Nanobody mutations against an archaeal KEOPS complex subunit

The target was a KEOPS complex subunit from a Nitrososphaeria archaeon, or possibly one domain of it, and the starting design was a 125-residue nanobody. All structures and binding effects here are computed estimates, still to be confirmed by experiment.

Target sequence: MRASASIRIKFCSEEEARSILRAVEPDNAPLPPGLSIEATLDGSTLSFEVLCDRGPESLLSTIDDLLSSIQLAEKTICKRAAKV

Starting nanobody: QVQLVETGGGLVQAGGSLRLSCAASGRTSGIDTMAWFRQAPGTEREFVALIKRNGYKLYADSVKGRFVISRDNDKNMAYLQMNSLKSEDTAIYYCGAKGYDPDADRVSPDAYDYWGQGTQVTVSS

Structure prediction before any mutation:
């Protein structure tokens, strides 16, 4: 069963978006079987299209890992001065 | 040393399609990223799309949904299928290649170690 998701995130700057992209791009290891990832960079916005033909649970796990990596990279790179 | 040769450029009407090819030869085992950039007169080289050895792809927003990058790792080929072409796509298209470097800014032309000679794409209205 194929499942797909689209994720779009706007960052505080183009420089942040490019830095986050470098931090979360897959390394040179093979992607898990049935998984494909495409990204799009539009200024300060990153979009990811994730396709998984092994079903929705595998897709959700991949999305969770991606979002966690983005969150960690953002805290390291774009140190948000304002506390909420 | 790696040599890159682009083919497939030409003149095409707006709305048409072209397929570009990039052949890599030489010490190709170290190549991780192959990418397409383009340059119109009076502008800097602009990122179009890249593909890593593992199949991960990145597109510029301006071409997303119209262009499809692909590669054949066994033949050391990269391809750019260009559909729904617009006059704004007119440029010299360059193939670039880079070894594995997790810190590289792969949308910057400065990150790439090897370049082809370029192939002209002209889209007429």
């Amino acid at each position: 069963m194929r499942a797909s998701a689209s994720i779009r995130i706007k960052f505080c700057s183009e420089e942040e978006a490019r830095s986050i992209l470098r931090a979360v791009e897959p390394d040179n290891a093979p992607l898990p079987p049935g998984l494909s990832i495409e990204a799009t960079l539009d200024g300060s916005t990153l979009s990811f299209e994730v396709l998984c033909d092994r079903g929705p649970e595998s897709l959700l796990s991949t999305i969770d890992d991606l979002l966690s990596s983005i969150q960690l990279a953002e805290k390291t790179i774009c140190k948000r001065a304002a506390k909420v | 040393q790696v040599q890159l040769v682009e083919t497939g450029g030409g003149l095409v009407q707006a709305g048409g399609s072209l397929r570009l090819s990039c052949a890599a030869s030489g010490r190709t085992s170290g190549i991780d990223t192959m990418a397409w950039f383009r340059q119109a007169p009076g502008t800097e080289r602009e990122f179009v799309a890249l593909i890593k050895r593992n199949g991960y792809k990145l597109y510029a927003d301006s071409v997303k949904g119209r262009f499809v990058i692909s590669r054949d790792n066994d033949k050391n080929m990269a391809y750019l299928q260009m559909n729904s072409l617009k006059s704004e796509d007119t440029a010299i298209y360059y193939c670039g290649a880079k070894g594995y470097d997790p810190d590289a800014d792969r949308v910057s032309p400065d990150a790439y170690d090897y370049w082809g000679q370029g192939t002209q794409v002209t889209v007429s209205s």

Residues are numbered sequentially along each chain, not by an antibody scheme. The nanobody's CDR2 lay along a target strand, the backbones of its Lys57, Tyr59 and framework Asp61 hydrogen bonding to target Ile37, Ala39 and Leu41. Binder Tyr56 and Leu58 packed between that strand and the neighbouring helix and loop, while Asn54 bonded to the loop's backbone. From CDR3, Tyr100 rested on the same loop, Arg106 paired with target Glu25, and Asp105 and Val107 faced the helix carrying target Arg18 and Arg22.

Variant 1. Tyr59→His + Arg106→Ser + Val107→Ile weakened predicted binding relative to the starting design. Serine gave up the salt bridge to target Glu25, and binder Tyr56 also lost its hydrogen bond to that residue. His59 kept the backbone bond to target Ala39, but positions 59, 61 and 107 all lost contact with target Leu41. Leaving Glu25 without its partners was a plausible cost, though no mutation was isolated.

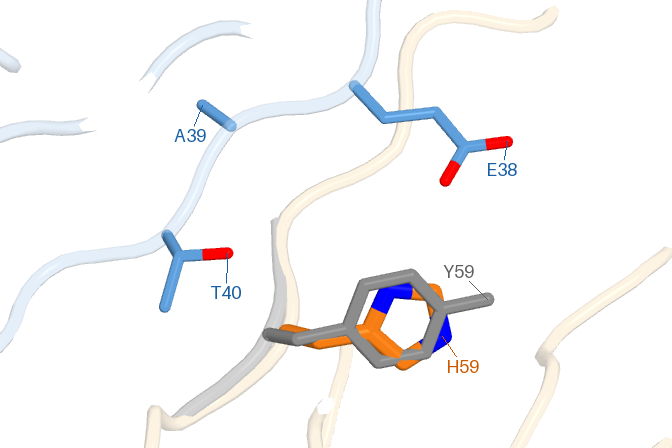
Tyr59→His beside target Glu38, Ala39 and Thr40, with the old side chain gray, the new one orange and target residues blue. The close-ups each come from a single predicted structure, whose polar contacts are dashed; the text follows the consensus of the predictions, so the two can differ.

Variant 2. Tyr59→Phe + Val107→Leu + Ser108→Asp made the nanobody bind better in the prediction. Phe59, lacking only tyrosine's hydroxyl, kept the backbone bonds to target Ala39 and Leu41 and added packing on Glu38. Leu107 still packed on target Arg18, although both it and binder Asp61 lost contact with Leu41. Asp108 only grazed Arg18, as serine had, but its negative charge may have suited that arginine. The gain belonged to the set, and this became the best design so far.

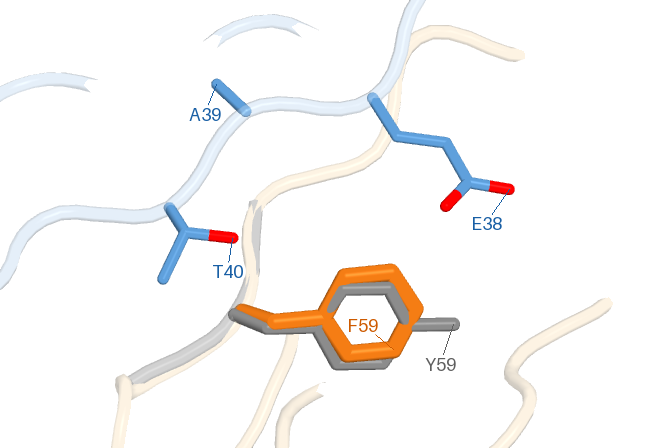
Tyr59→Phe beside target Glu38, Ala39 and Thr40.

Variant 3. The Phe59→Leu + Tyr100→Arg + Asp108→Lys variant was predicted to bind far less tightly than the best design so far. Leu59 still packed on target Glu38 but lost the backbone bond to Leu41. Arg100 hydrogen bonded to target Asn28 while giving up tyrosine's packing on Asp27, and Lys108 made no lasting contact. Losing aromatic surface and putting positive charge near target Arg18 could each have contributed.

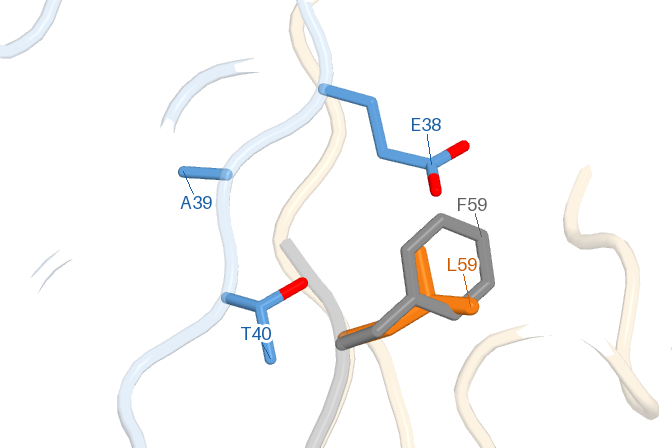
Phe59→Leu beside target Glu38, Ala39 and Thr40.

Variant 4. Lys52→Ala gave a far tighter predicted binder than the best design so far. This CDR2 lysine had hydrogen bonded to the backbone of target Pro26, whereas alanine had no stable contact with the target, so the contacts alone did not explain the gain. Possibly the long, charged side chain crowded the loop, or cost more to strip of water than its bond repaid. Ala52 joined Phe59, Leu107 and Asp108 in the new best design so far.

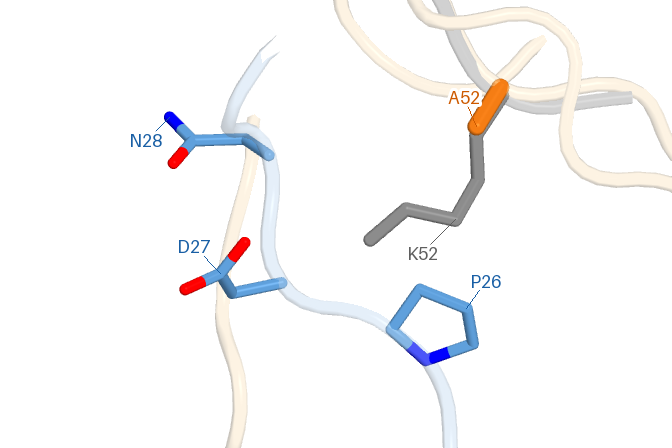
Lys52→Ala beside target Pro26, Asp27 and Asn28.

Variant 5. Tyr56→Leu + Tyr100→Ser + Pro102→Tyr greatly weakened predicted binding, and the nanobody could not be placed reliably on the target. Tyr56 had hydrogen bonded to target Glu25 and packed on Glu25, Pro26, Ile37 and Ala39, and leucine offers neither the hydroxyl nor the flat ring. Serine also removed the ring that had covered target Asp27 and Asn28. Pro102 had only brushed target Arg22, but may have helped shape CDR3.

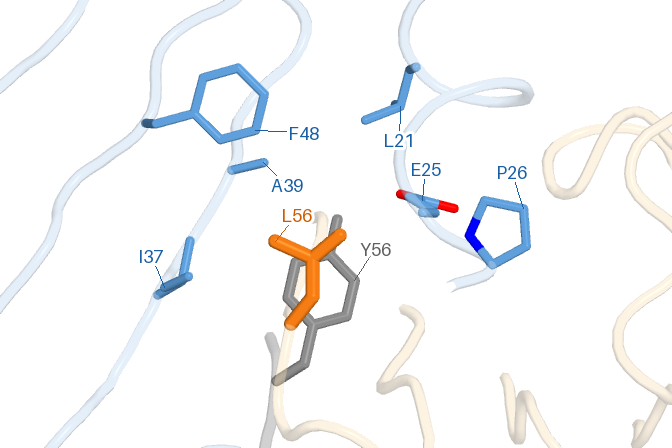
Tyr56→Leu among target Leu21, Glu25, Pro26, Ile37 and Ala39.

Variant 6. Lys57→Arg + Tyr100→Asn + Asp105→Gln made the nanobody bind worse in the prediction. Arg57 kept the strand pairing and formed a salt bridge with target Glu38, and binder Asp61 regained its bond to Leu41. However, neutral Gln105 merely packed on target Arg22, where aspartate had formed salt bridges with Arg18 and Arg22. Asn100 held target Asn28 but no longer covered Asp27. The CDR3 losses probably outweighed the gains along the strand.

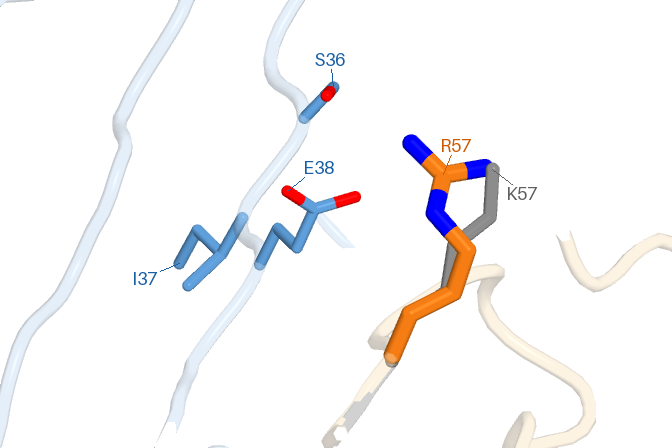
Lys57→Arg beside target Ser36, Ile37 and Glu38.

Variant 7. The Tyr56→Arg + Leu58→Ile + Tyr100→Pro variant was predicted to bind far less tightly than the best design so far, and its position on the target was uncertain. Arginine could in principle pair with target Glu25, but it would bring charge to the nonpolar surface of Pro26, Ile37 and Ala39. Leu58 had packed on target Leu21, Ala39 and Thr40, where isoleucine's branching might fit differently. Proline removed the ring that had rested on the target loop.

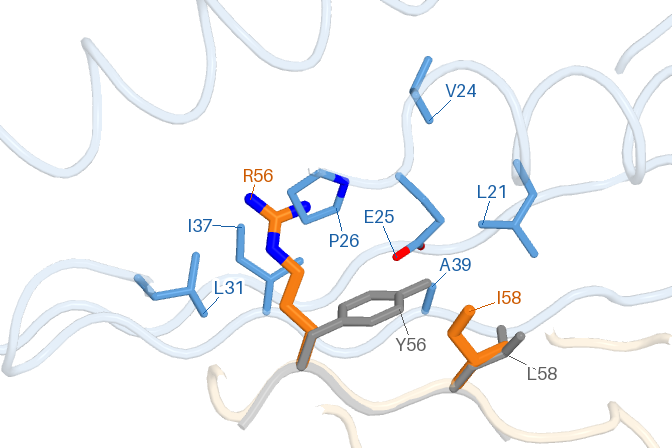
Tyr56→Arg and Leu58→Ile among target Leu21, Glu25, Pro26, Ile37 and Ala39.

Variant 8. Arg106→Leu gave a far looser predicted binder than the best design so far. Arginine had formed a salt bridge with target Glu25, which the shorter, uncharged leucine hardly reached. As the only mutation, it pointed directly to the value of a long, positive side chain here. It also made the serine at this position a likely contributor to the loss in variant 1.

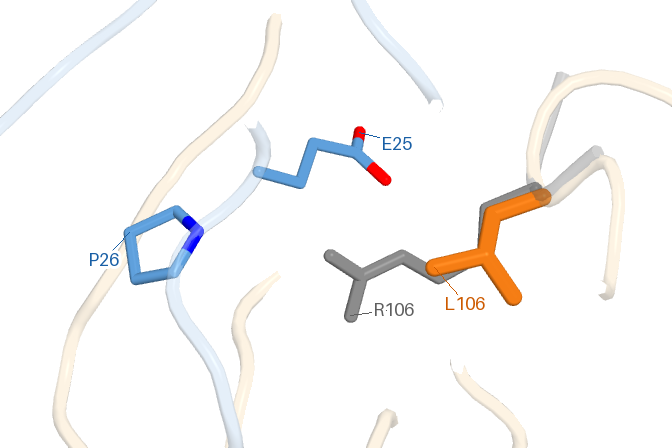
Arg106→Leu beside target Glu25 and Pro26.

Variant 9. Tyr56→Asn + Phe59→Tyr + Leu107→Phe sharply weakened predicted binding and left no dependable model of the complex. Asparagine can hydrogen bond, but was probably too short to span target Glu25, Pro26, Ile37 and Ala39 as tyrosine had. Tyr59 restored a residue that had been compatible with the starting pose, so suspicion fell more on Asn56 and on the bulkier Phe107, whose predecessor had packed on target Arg18.

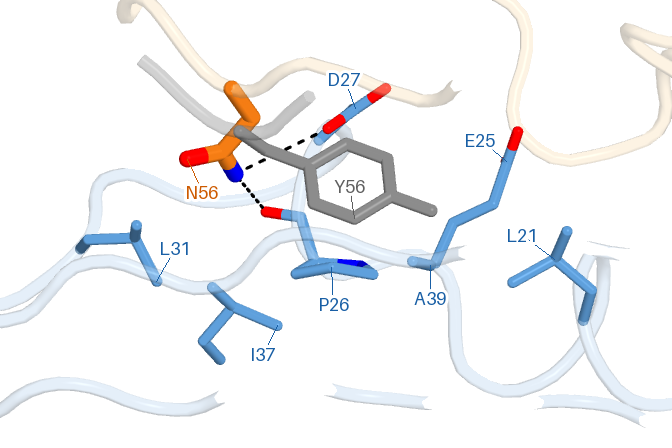
Tyr56→Asn among target Leu21, Glu25, Pro26, Ile37 and Ala39.

Variant 10. Lys57→Ser + Tyr100→Trp + Pro102→Leu made the nanobody bind far worse in the prediction, with no trustworthy binding position. Serine could in principle keep the backbone bonds to target Ile37 and Ala39, but would offer little of lysine's packing on Glu38. Tryptophan may have been too large for tyrosine's place on target Asp27 and Asn28, and losing proline may have loosened CDR3. These possibilities could not be separated.

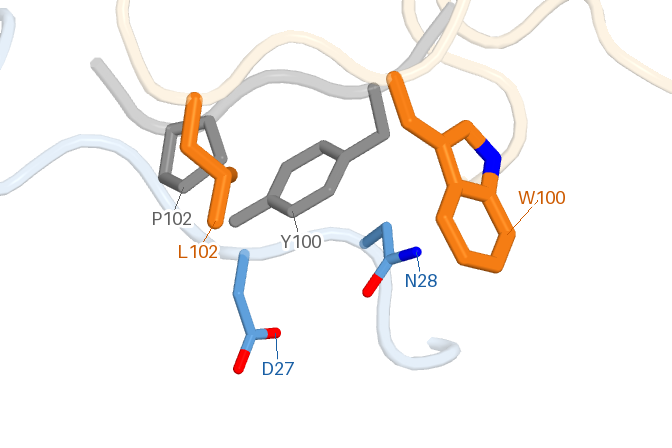
Pro102→Leu and Tyr100→Trp near target Asp27 and Asn28, with the variant laid onto the earlier design's pose.

Variant 11. The Asn54→Arg variant was predicted to bind far less tightly than the best design so far. Asparagine had hydrogen bonded to the backbone of target Asp27 and Ala29 and packed on Leu31. Arginine instead bonded to the backbone of Asn28 and packed on Pro30. New salt bridges, from binder Lys57 to target Glu38 and from binder Arg106 to target Asp27, did not compensate. The loop seemed to need the short amide's particular fit.

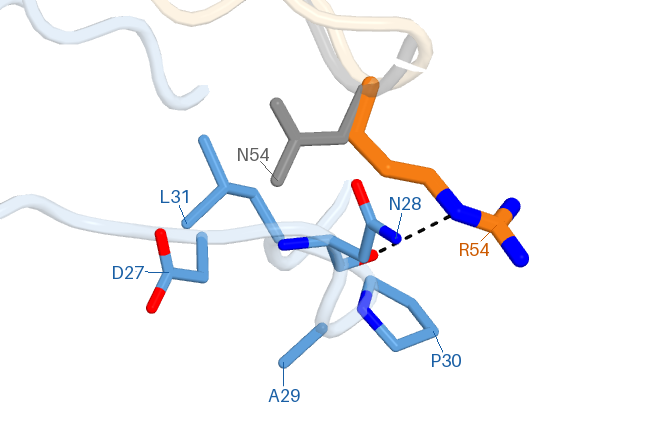
Asn54→Arg against the target loop from Asp27 to Leu31.

Variant 12. Tyr56→Trp + Phe59→Leu + Arg106→Val gave a far looser predicted binder than the best design so far, and no convincing arrangement of the complex. Valine could not form the salt bridge to target Glu25, whose loss had been costly in variant 8. Tryptophan stayed aromatic but lacked tyrosine's hydroxyl, so both established partners of Glu25 were replaced at once. Leu59 also removed the ring beside target Glu38.

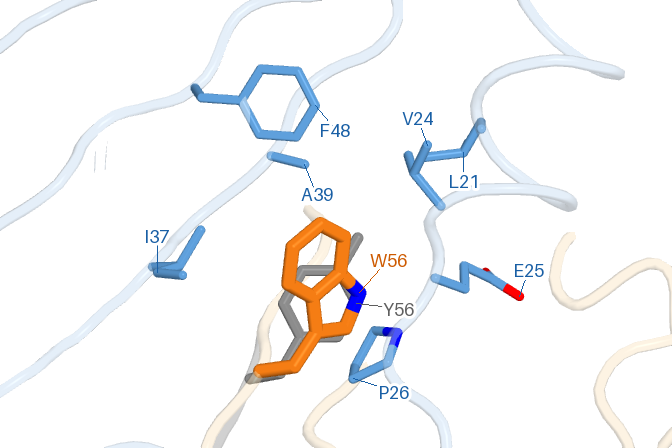
Tyr56→Trp among target Leu21, Glu25, Pro26, Ile37 and Ala39.

Variant 13. Tyr100→Pro weakened predicted binding. Proline still packed on target Asn28 but did not cover Asp27. Elsewhere, binder Arg106 gained packing on target Glu25, and framework Lys64 came close to the like-charged target Arg8. Since this mutation alone cost less than variant 7 and left the complex well defined, the mutations at positions 56 and 58 probably added to that earlier loss.

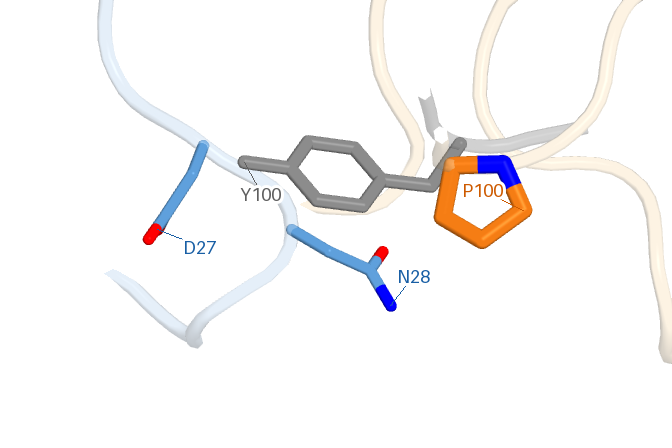
Tyr100→Pro beside target Asp27 and Asn28.

Variant 14. Asn54→Met made the nanobody bind far worse in the prediction. Methionine packed along target Asn28, Ala29, Pro30 and Leu31, but could not reproduce the hydrogen bonds to the backbone of Asp27 and Ala29. Arginine had lost those same bonds, which suggested that neither broader packing nor a bond elsewhere on the loop could replace them.

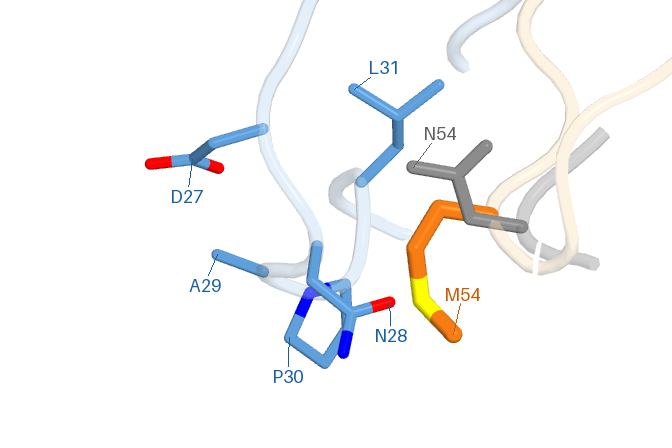
Asn54→Met against the target loop from Asp27 to Leu31.

Variant 15. The Tyr100→Thr variant was predicted to bind less tightly than the best design so far. Thr100 packed on target Asn28 and bonded to it through the backbone, while binder Asp32, Asn54 and Arg106 picked up contacts with the same loop. Yet packing on target Asp27 was lost, as it had been with arginine, asparagine and proline. Tyrosine's advantage probably lay in covering Asp27 and Asn28 together.

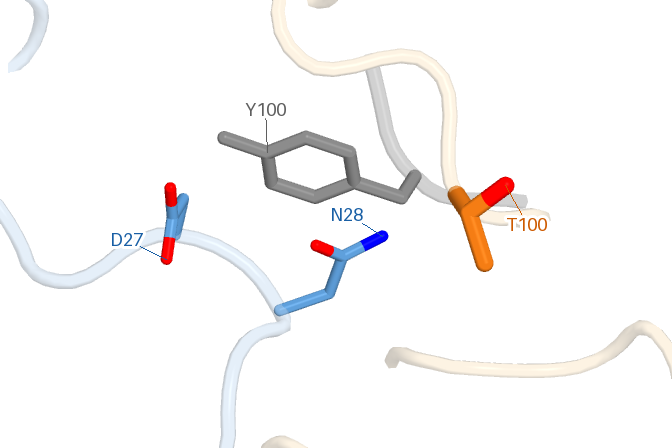
Tyr100→Thr beside target Asp27 and Asn28.

Variant 16. Tyr56→Lys + Tyr100→Arg + Asp105→Glu gave a far looser predicted binder than the best design so far, with no reliable placement on the target. Lysine and arginine suited target Glu25 and Asp27 in charge, but could not supply the aromatic packing they displaced. Glutamate kept the negative charge facing target Arg18 and Arg22, and any effect of its extra length could not be read separately.

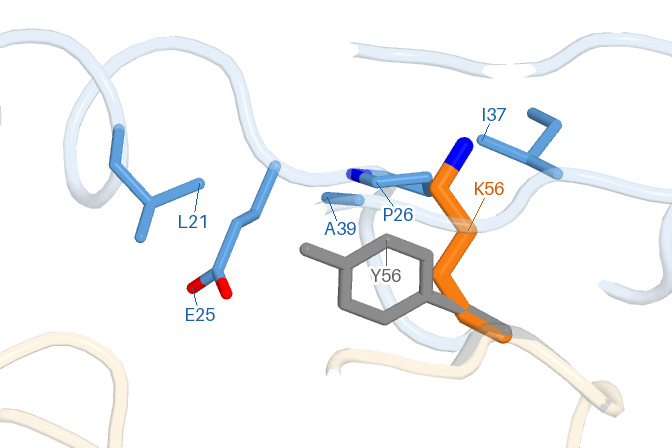
Tyr56→Lys among target Leu21, Glu25, Pro26, Ile37 and Ala39, with the variant laid onto the earlier design's pose.

The best design overall was variant 4, carrying Lys52→Ala + Tyr59→Phe + Val107→Leu + Ser108→Asp. It was predicted to bind far better than the starting design, with a confidently modelled interface.

Final nanobody: QVQLVETGGGLVQAGGSLRLSCAASGRTSGIDTMAWFRQAPGTEREFVALIARNGYKLFADSVKGRFVISRDNDKNMAYLQMNSLKSEDTAIYYCGAKGYDPDADRLDPDAYDYWGQGTQVTVSS

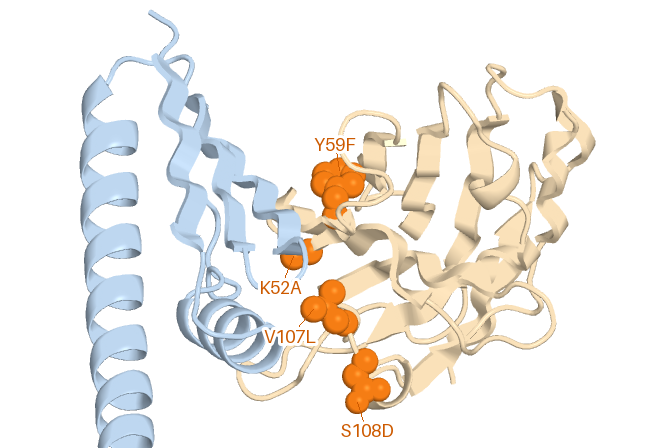
The whole final complex, with the target pale blue, the binder pale orange and side chains that differ from the start shown as orange spheres.

For this target, the predictions favored a binder whose residues 57 to 59 lay along the exposed strand, pairing backbones at target Ile37 and Ala39, with Leu58 packed on target Leu21. Single mutations gave the firmest guidance, all of it at the target loop. They favored alanine over lysine at binder position 52, a short amide at 54 for the backbone of Asp27 and Ala29, tyrosine at 100 across Asp27 and Asn28, and arginine at 106 for Glu25.

Combined mutations gave less certain support to Tyr56, which joined nonpolar packing to a bond with target Glu25. Every variant replacing it lost a reliable pose, but it was never changed alone. Similar caution applied to Asp105 opposite target Arg18 and Arg22, and to Phe59, Leu107 and Asp108 as a set. The predictions argued against long side chains at 54, shortening the ring-bearing residue at 100, leaving target Glu25 without a positive partner, and trading a close existing fit for added charge or contact elsewhere.